A minibinder against an XRE family regulator from Chromobacterium

The target is a transcriptional regulator of the XRE family from Chromobacterium, or possibly one domain of it. Its site combines a short, largely polar helical region, an exposed strand, and a longer helical stretch rich in leucine and isoleucine. The binder is a 64-residue protein with one helix and four strands. All structures and outcomes here are computer predictions, untested by experiment.

Target sequence: MENKDIRRANLGRLINEYGTIRALADVVDTAPNYISEIKNGVRDMGHKLARKIEERTGKQSGWLDQLQEDDMSSDDVIVASSIDELAEKIGELETEKLHSLIAKALELHGRKKAT

Starting binder: SNEEELKRKLAEETLKFYKSRGEEARAETYYEDGASVVQVKAKREMSVFILKGDTLTFKFIPKQ

This is the structural model for those sequences.
Amino acid sequence: MENKDIRRANLGRLINEYGTIRALADVVDTAPNYISEIKNGVRDMGHKLARKIEERTGKQSGWLDQLQEDDMSSDDVIVASSIDELAEKIGELETEKLHSLIAKALELHGRKKAT
Amino acid sequence: SNEEELKRKLAEETLKFYKSRGEEARAETYYEDGASVVQVKAKREMSVFILKGDTLTFKFIPKQ
Repeated sequence: MENKDIRRANLGRLINEYGTIRALADVVDTAPNYISEIKNGVRDMGHKLARKIEERTGKQSGWLDQLQEDDMSSDDVIVASSIDELAEKIGELETEKLHSLIAKALELHGRKKAT
Repeated sequence: SNEEELKRKLAEETLKFYKSRGEEARAETYYEDGASVVQVKAKREMSVFILKGDTLTFKFIPKQ
């Protein structure tokens, strides 16, 4: 497996971790279209970009060049049989429950409380 | 539609949460890879709500 193929697979893992190409692009400070082109095999990821992505996403240097074990994570997923049912389930969430989810995420990342 | 109302509620409630804490945040919506997305960017993190098919996924991304 060539290094460019390893980098492309690992970029896919990062996109999944961040949710969208656009969200990842914001973190990396790179054009979303550029990331999209690499994901789709239109362009190869160069060394300079690989190091930048690793730095911006908190991965160790060289992480994009390493074979990874498949690691699937599914956090805070709501499933329904239709968009209407999904809207109903989320509409049943009290404002306090949605805020509690966001506050819990903030707490898990060690944020100091604001006064 | 229900999808638009859901996106509006997610953006509004998340912005309301940050406002209640005295923090600035901005919401944007977009489409990507068949998913409807609400992304709320605050100073030190962002929240991404991904609506695809019948599934809503939440990602919380610190910017440290």

Round 1 tries Y18E+E32F+D54Y in the binder, and predicted binding is greatly reduced. No reliable complex emerges, so the starting sequence remains the working design. There, E32 on the first strand hydrogen-bonds to the backbone of target I21 and R22, which phenylalanine's side chain cannot do. Loop residue D54 lies against target A80 to S82, where tyrosine may be too bulky.

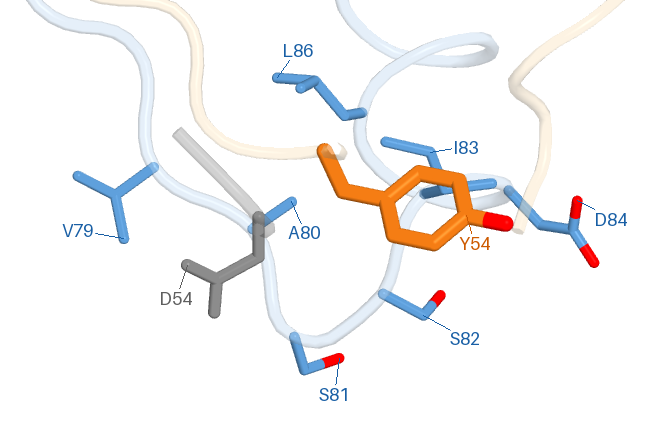
D54Y overlaid on the earlier pose near target A80, S81 and S82, with the old side chain gray, the new one orange and target residues blue. Throughout, dashed lines are the polar contacts of just the one model drawn; a bond that most other predictions lack is treated as absent in the text.

In round 2, E3Q+L6M+Y30I is strongly disfavored by the calculation, and the binder's placement is uncertain. Binder Y30 had hydrogen-bonded to target T20 and rested against R22. Isoleucine lacks both hydroxyl and ring, a plausible cause, though the helix's L6 contact with target L86 and I90 is also altered.

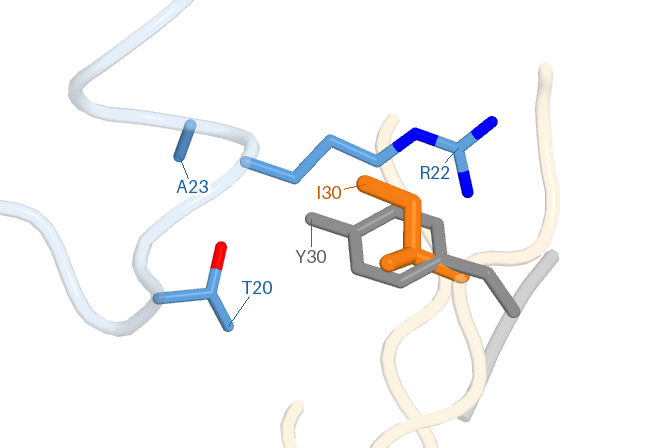
Y30I overlaid on the earlier pose beside target T20, R22 and A23.

Round 3, K16R+Q39R+K59R+F60I, sends computed binding sharply down, without a dependable structure. Three substitutions disturb established contacts: binder Q39 with target A23 and D26, binder K59 with the target's N16 backbone, and binder F60 with target A105, L106 and H109. Their effects cannot be separated.

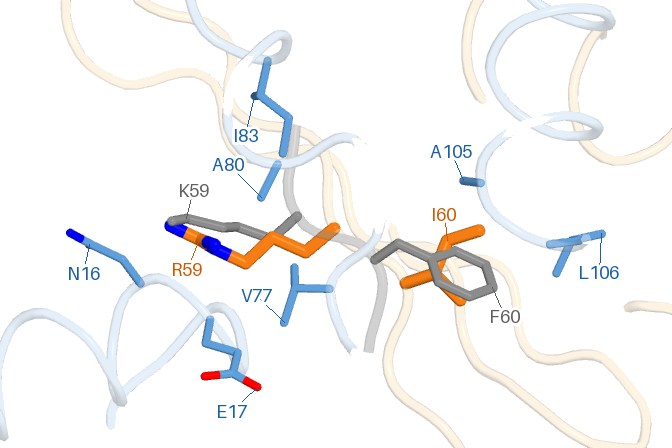
K59R and F60I with target N16, E17, A105 and L106.

E32K+F60D, in round 4, is predicted to be very harmful. The binder finds no settled position. Lysine cannot accept backbone hydrogen bonds as E32 presumably does, and aspartate puts a charge where F60 covered a largely nonpolar target surface.

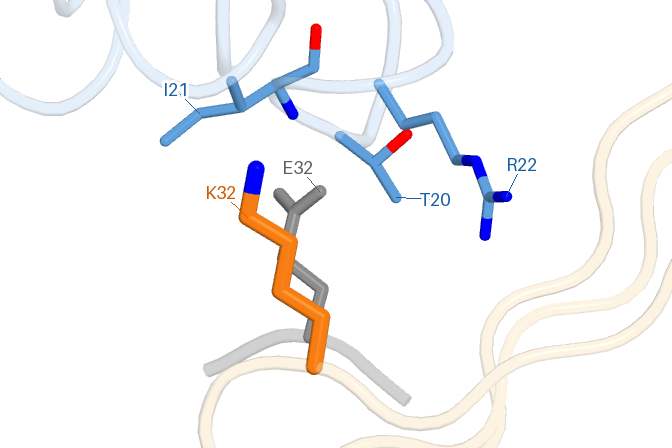
E32K overlaid on the earlier pose at target T20, I21 and R22.

With N2M+Q39V in round 5, predicted affinity decreases. Binder N2 had hydrogen-bonded to target D84, and Q39 to target D26. Neither nonpolar replacement maintains a contact, suggesting that at least one of these amides is useful.

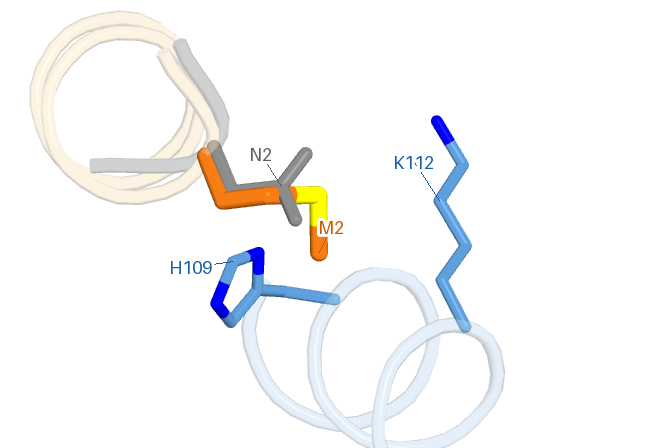
N2M with target H109 and K112, the old binder overlaid on the new pose.

Round 6 tests K16A+D54A, and predicted binding is essentially unchanged. Binder K16 was only peripheral, and A54 keeps the backbone hydrogen bond to target A80, so the aspartate side chain seems dispensable. Binder K59 gains a salt bridge to target D75. The pair is not kept.

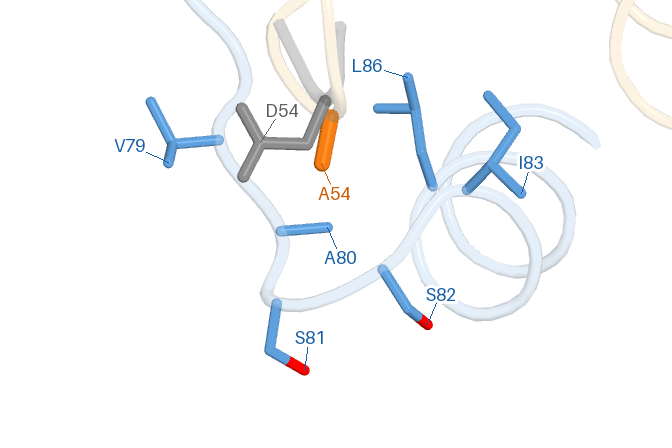
D54A beside target A80, S81 and S82.

In round 7, E28K+Q39E+L51V+K59L lowers predicted affinity steeply and leaves no trustworthy complex. E28K might relieve repulsion from target D26, but Q39E puts a new negative charge there. L51V shortens a side chain touching target I83 and L86, and K59L removes the amine that can bond to the target's N16 backbone.

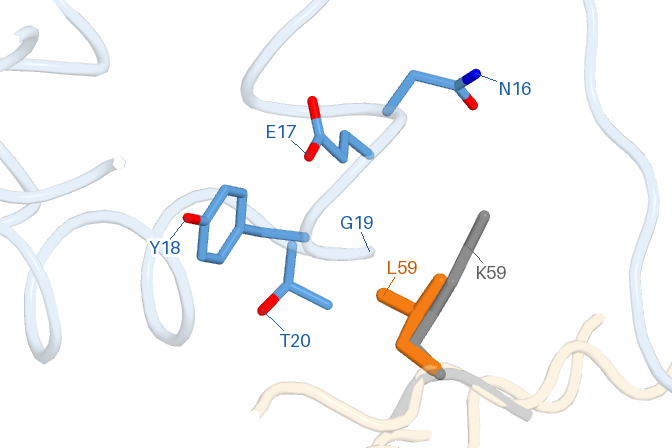
K59L overlaid on the earlier pose near target N16, E17 and G19.

Round 8's E13D+I50L is predicted to be harmless. Binder D13 retains the hydrogen bonds to target T95 and H99, and L50 covers target G19 and T20 as isoleucine did. These conservative exchanges bring no clear gain and are dropped.

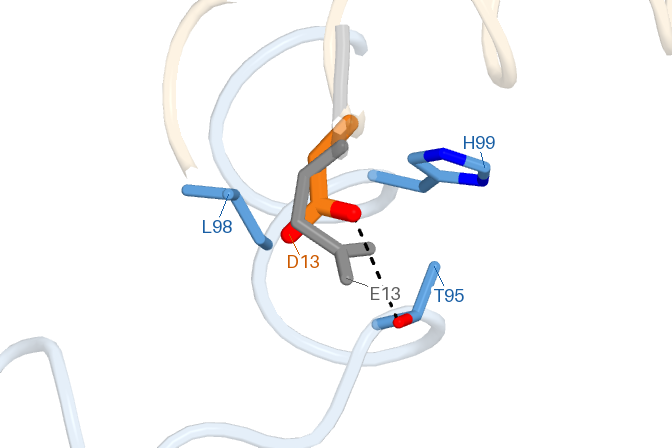
E13D with target T95, L98 and H99.

K9P+F17W+I61M+Q64L leaves computed binding about level in round 9. The binder nevertheless repositions. Its F17 lay against target H99, I102, A103 and L106, whereas W17 meets K97 and L101, and binder P9 reaches target H109. New helix contacts seem to offset lost ones, and the working design stands.

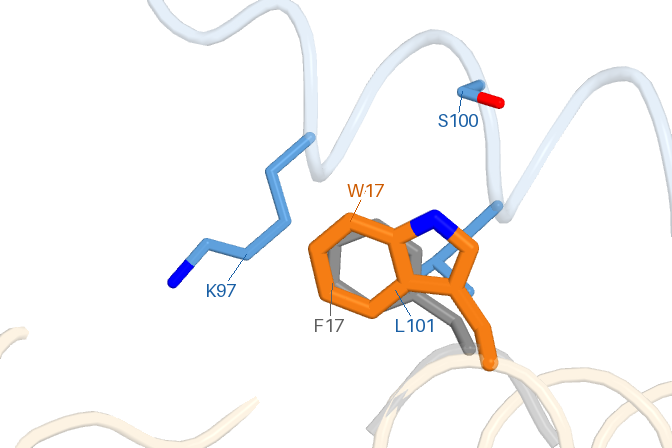
F17W near target K97, S100 and L101, the old binder overlaid on the new pose.

Round 10 combines F17W+E23H+K41I+L51M, again with little change in predicted binding. The binder moves and its W17 again meets target K97 and L101, so the larger ring may drive the rearrangement. Binder position 41 loses its salt bridge to target D26, and 51 its contact with target I83 and L86, at no evident net cost. Nothing is carried forward.

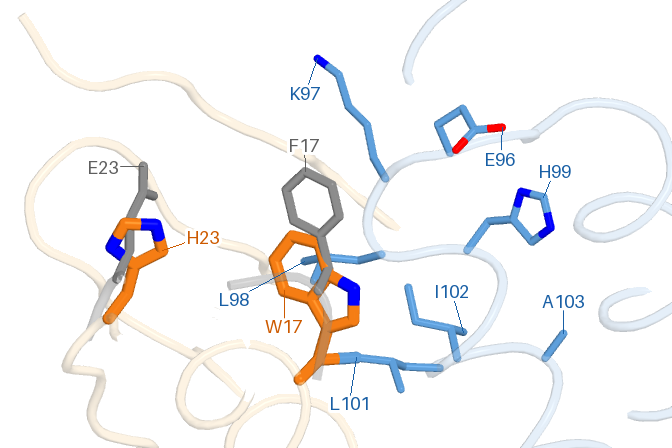
F17W and E23H with target K97, H99, L101 and I102.

In round 11, F17Y+D54N+F58L+I61V is favored by the calculation and becomes the working design. Binder N54 adds a hydrogen bond to the target's S81 backbone, which suits an amide able to donate. On the fourth strand, L58 keeps its backbone bond to target D76 and V61 still touches target Y18. Binder Y17 loses the phenylalanine's contacts, while M46 gains target V27. No single substitution can be credited.

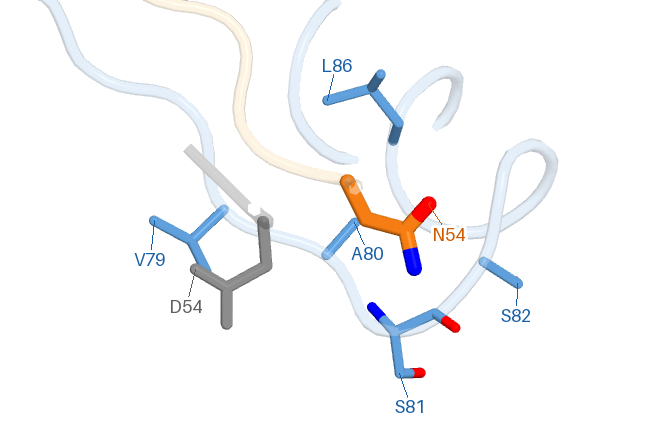
D54N beside target A80, S81 and S82.

Round 12 adds E13A+K63L, and predicted affinity increases. Binder E13 had by now lost its contacts, whereas alanine fits against target K104 and A105. Binder L63 settles on target V27, which lysine only grazed. Both exchange a charge for nonpolar contact, a likely source of the gain, and both are kept.

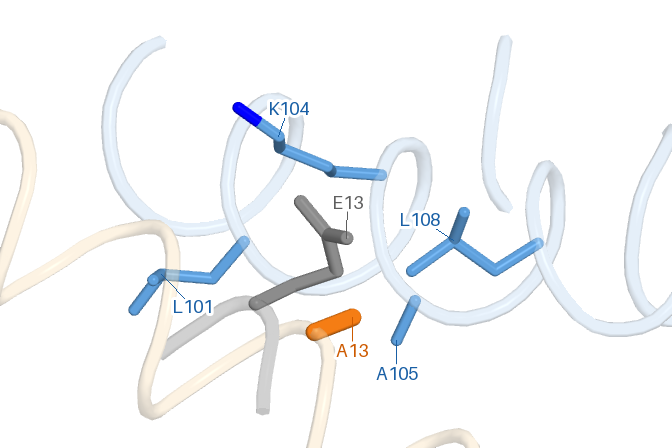
E13A near target L101, K104, A105 and L108.

With E28H+E32M+Q39S+K59H in round 13, computed binding goes far down and no credible arrangement remains. Four sets of polar contacts are put at risk together: E28's salt bridge to target R22, E32's bonds to the target backbone, Q39's bond to target D26, and K59's links to target N16 and D75.

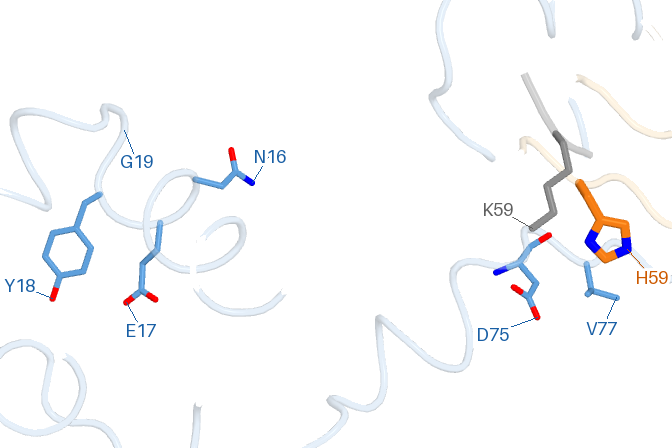
K59H with target N16, Y18, G19 and D75.

Round 14, K9N+S20A+Y31E+T57I, is predicted to be helpful and is adopted. The contacts do not readily explain why. Binder position 9 gives up target H109, positions 20 and 31 are away from the interface, and I57 only brushes the target strand. Elsewhere, binder L56 gains contact with target I90 while the helix loses some contacts.

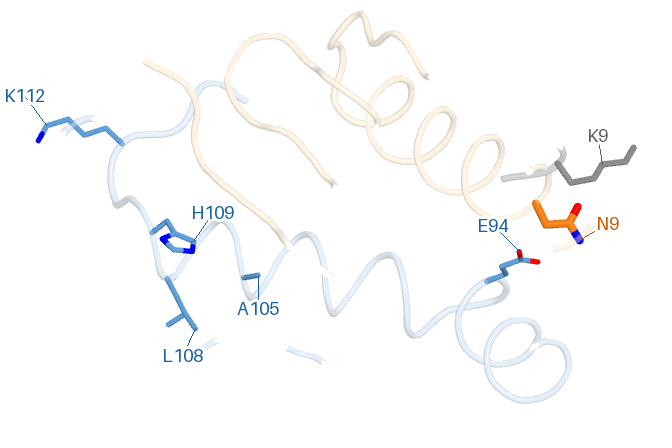
K9N with target A105, L108, H109 and K112.

In round 15, R44K+G53R+L56F+P62L reduces predicted binding. Binder L56 had a backbone bond to target I78 and nestled among I78, L86 and I90. As the binder shifts, F56 keeps only L86, and binder N54 and L62 lose target S81 and H109, respectively. The ring may fit poorly, although replacing the loop glycine could also matter.

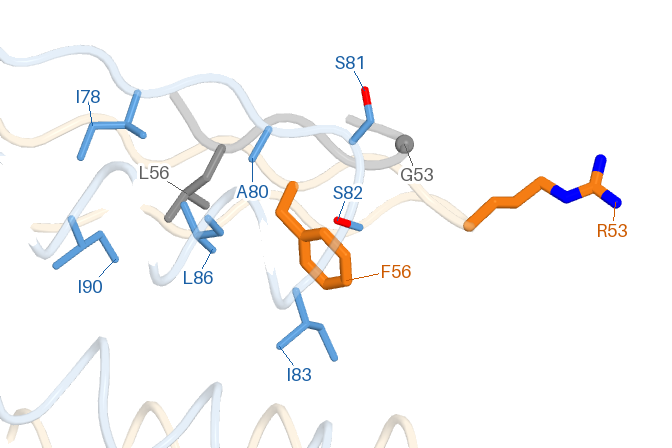
L56F and G53R near target I78, S81, L86 and I90.

L56M+P62S, in round 16, leaves predicted affinity much as it was and is not kept. Binder M56 preserves the backbone bond to target I78 and the contacts with L86 and I90, suggesting that a flexible chain fits here. Binder S62 largely lets go of target H109 without apparent penalty.

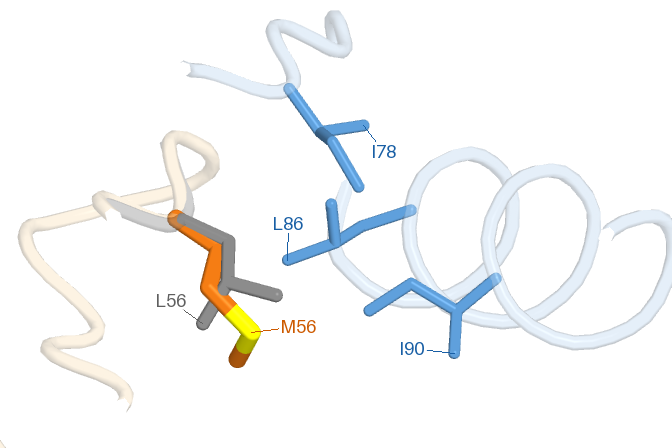
L56M among target I78, L86 and I90.

Round 17 tries E3A+E28I+E32H+M46E, which the calculation heavily disfavors, yielding no reliable placement. The binder gives up both glutamates facing target R22. M46E also places a charge where methionine covered target A23 and V27, near the acidic D26.

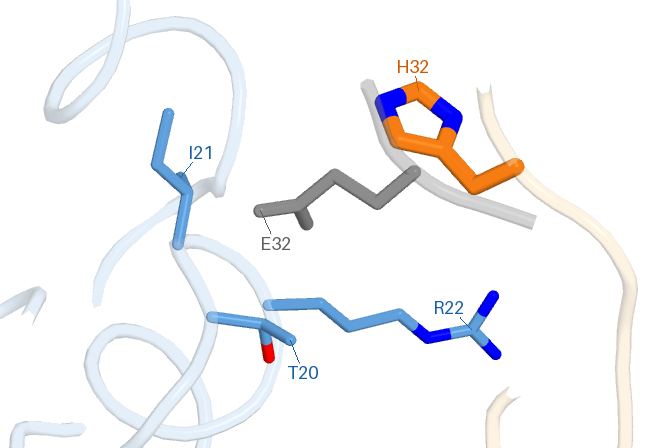
E32H overlaid on the earlier pose at target T20, I21 and R22.

With N9Q+Y17F+S47L+I57T in round 18, computed binding goes down. Binder Y17 now rests on target H99 and I102. Phenylalanine extends this to A103 and L106, and binder L47 also reaches I102, though M46 loses target V27. The contacts leave the decline largely unexplained.

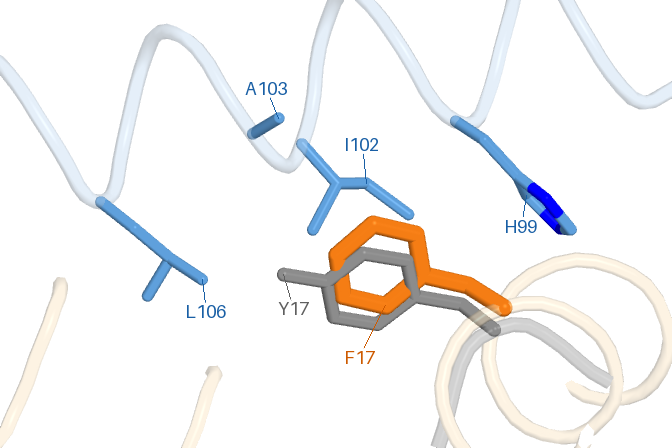
Y17F with target H99, I102, A103 and L106.

In round 19, A13F+T14A+Y18M+T29I improves predicted binding and is kept. Binder A13 by this stage offered only a backbone bond to target H99, whereas F13 lies across E94, L98 and H99. The other three new residues make no lasting target contact, so the ring is the likeliest contributor, though it is not tested alone.

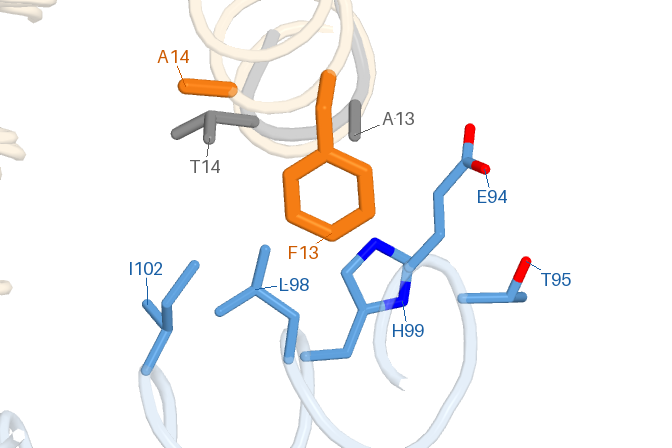
A13F and T14A near target E94, L98, H99 and I102.

This is the best design overall, combining rounds 11, 12, 14 and 19. Its interface is modelled with confidence, and its predicted binding is far better than at the start.

Final binder: SNEEELKRNLAEFALKYMKARGEEARAEIYEEDGASVVQVKAKREMSVFILKGNTLILKFVPLQ

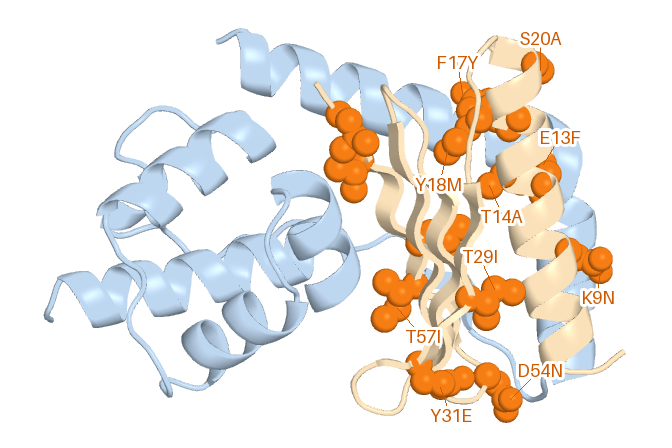
The whole final complex, with the target pale blue, the binder pale orange and side chains that differ from the start as orange spheres.

The predictions favor a binder that pairs its backbone with target D76, I78 and A80 through positions 58, 56 and 54. They favor leucine or methionine at 56 and a compact residue at 54, where asparagine adds backbone-directed hydrogen bonds. The target's long helical stretch takes nonpolar and aromatic side chains: binder L6 and L10 near target I90, F13 over L98, and Y17 and F60 at I102. Binder M46 and L63 cover target V27.

Around target N16 to D26, the predictions favor keeping polar partners: binder Y30 for target T20, E32 for the I21 and R22 backbone, Q39 for D26, and K59 for N16 and D75. Every variant altering one of these four is predicted to bind worse, although each carries other substitutions too. With the same reservation, the things to avoid are aromatic bulk at binder 54 or 56 and negative charge at 46 or 60.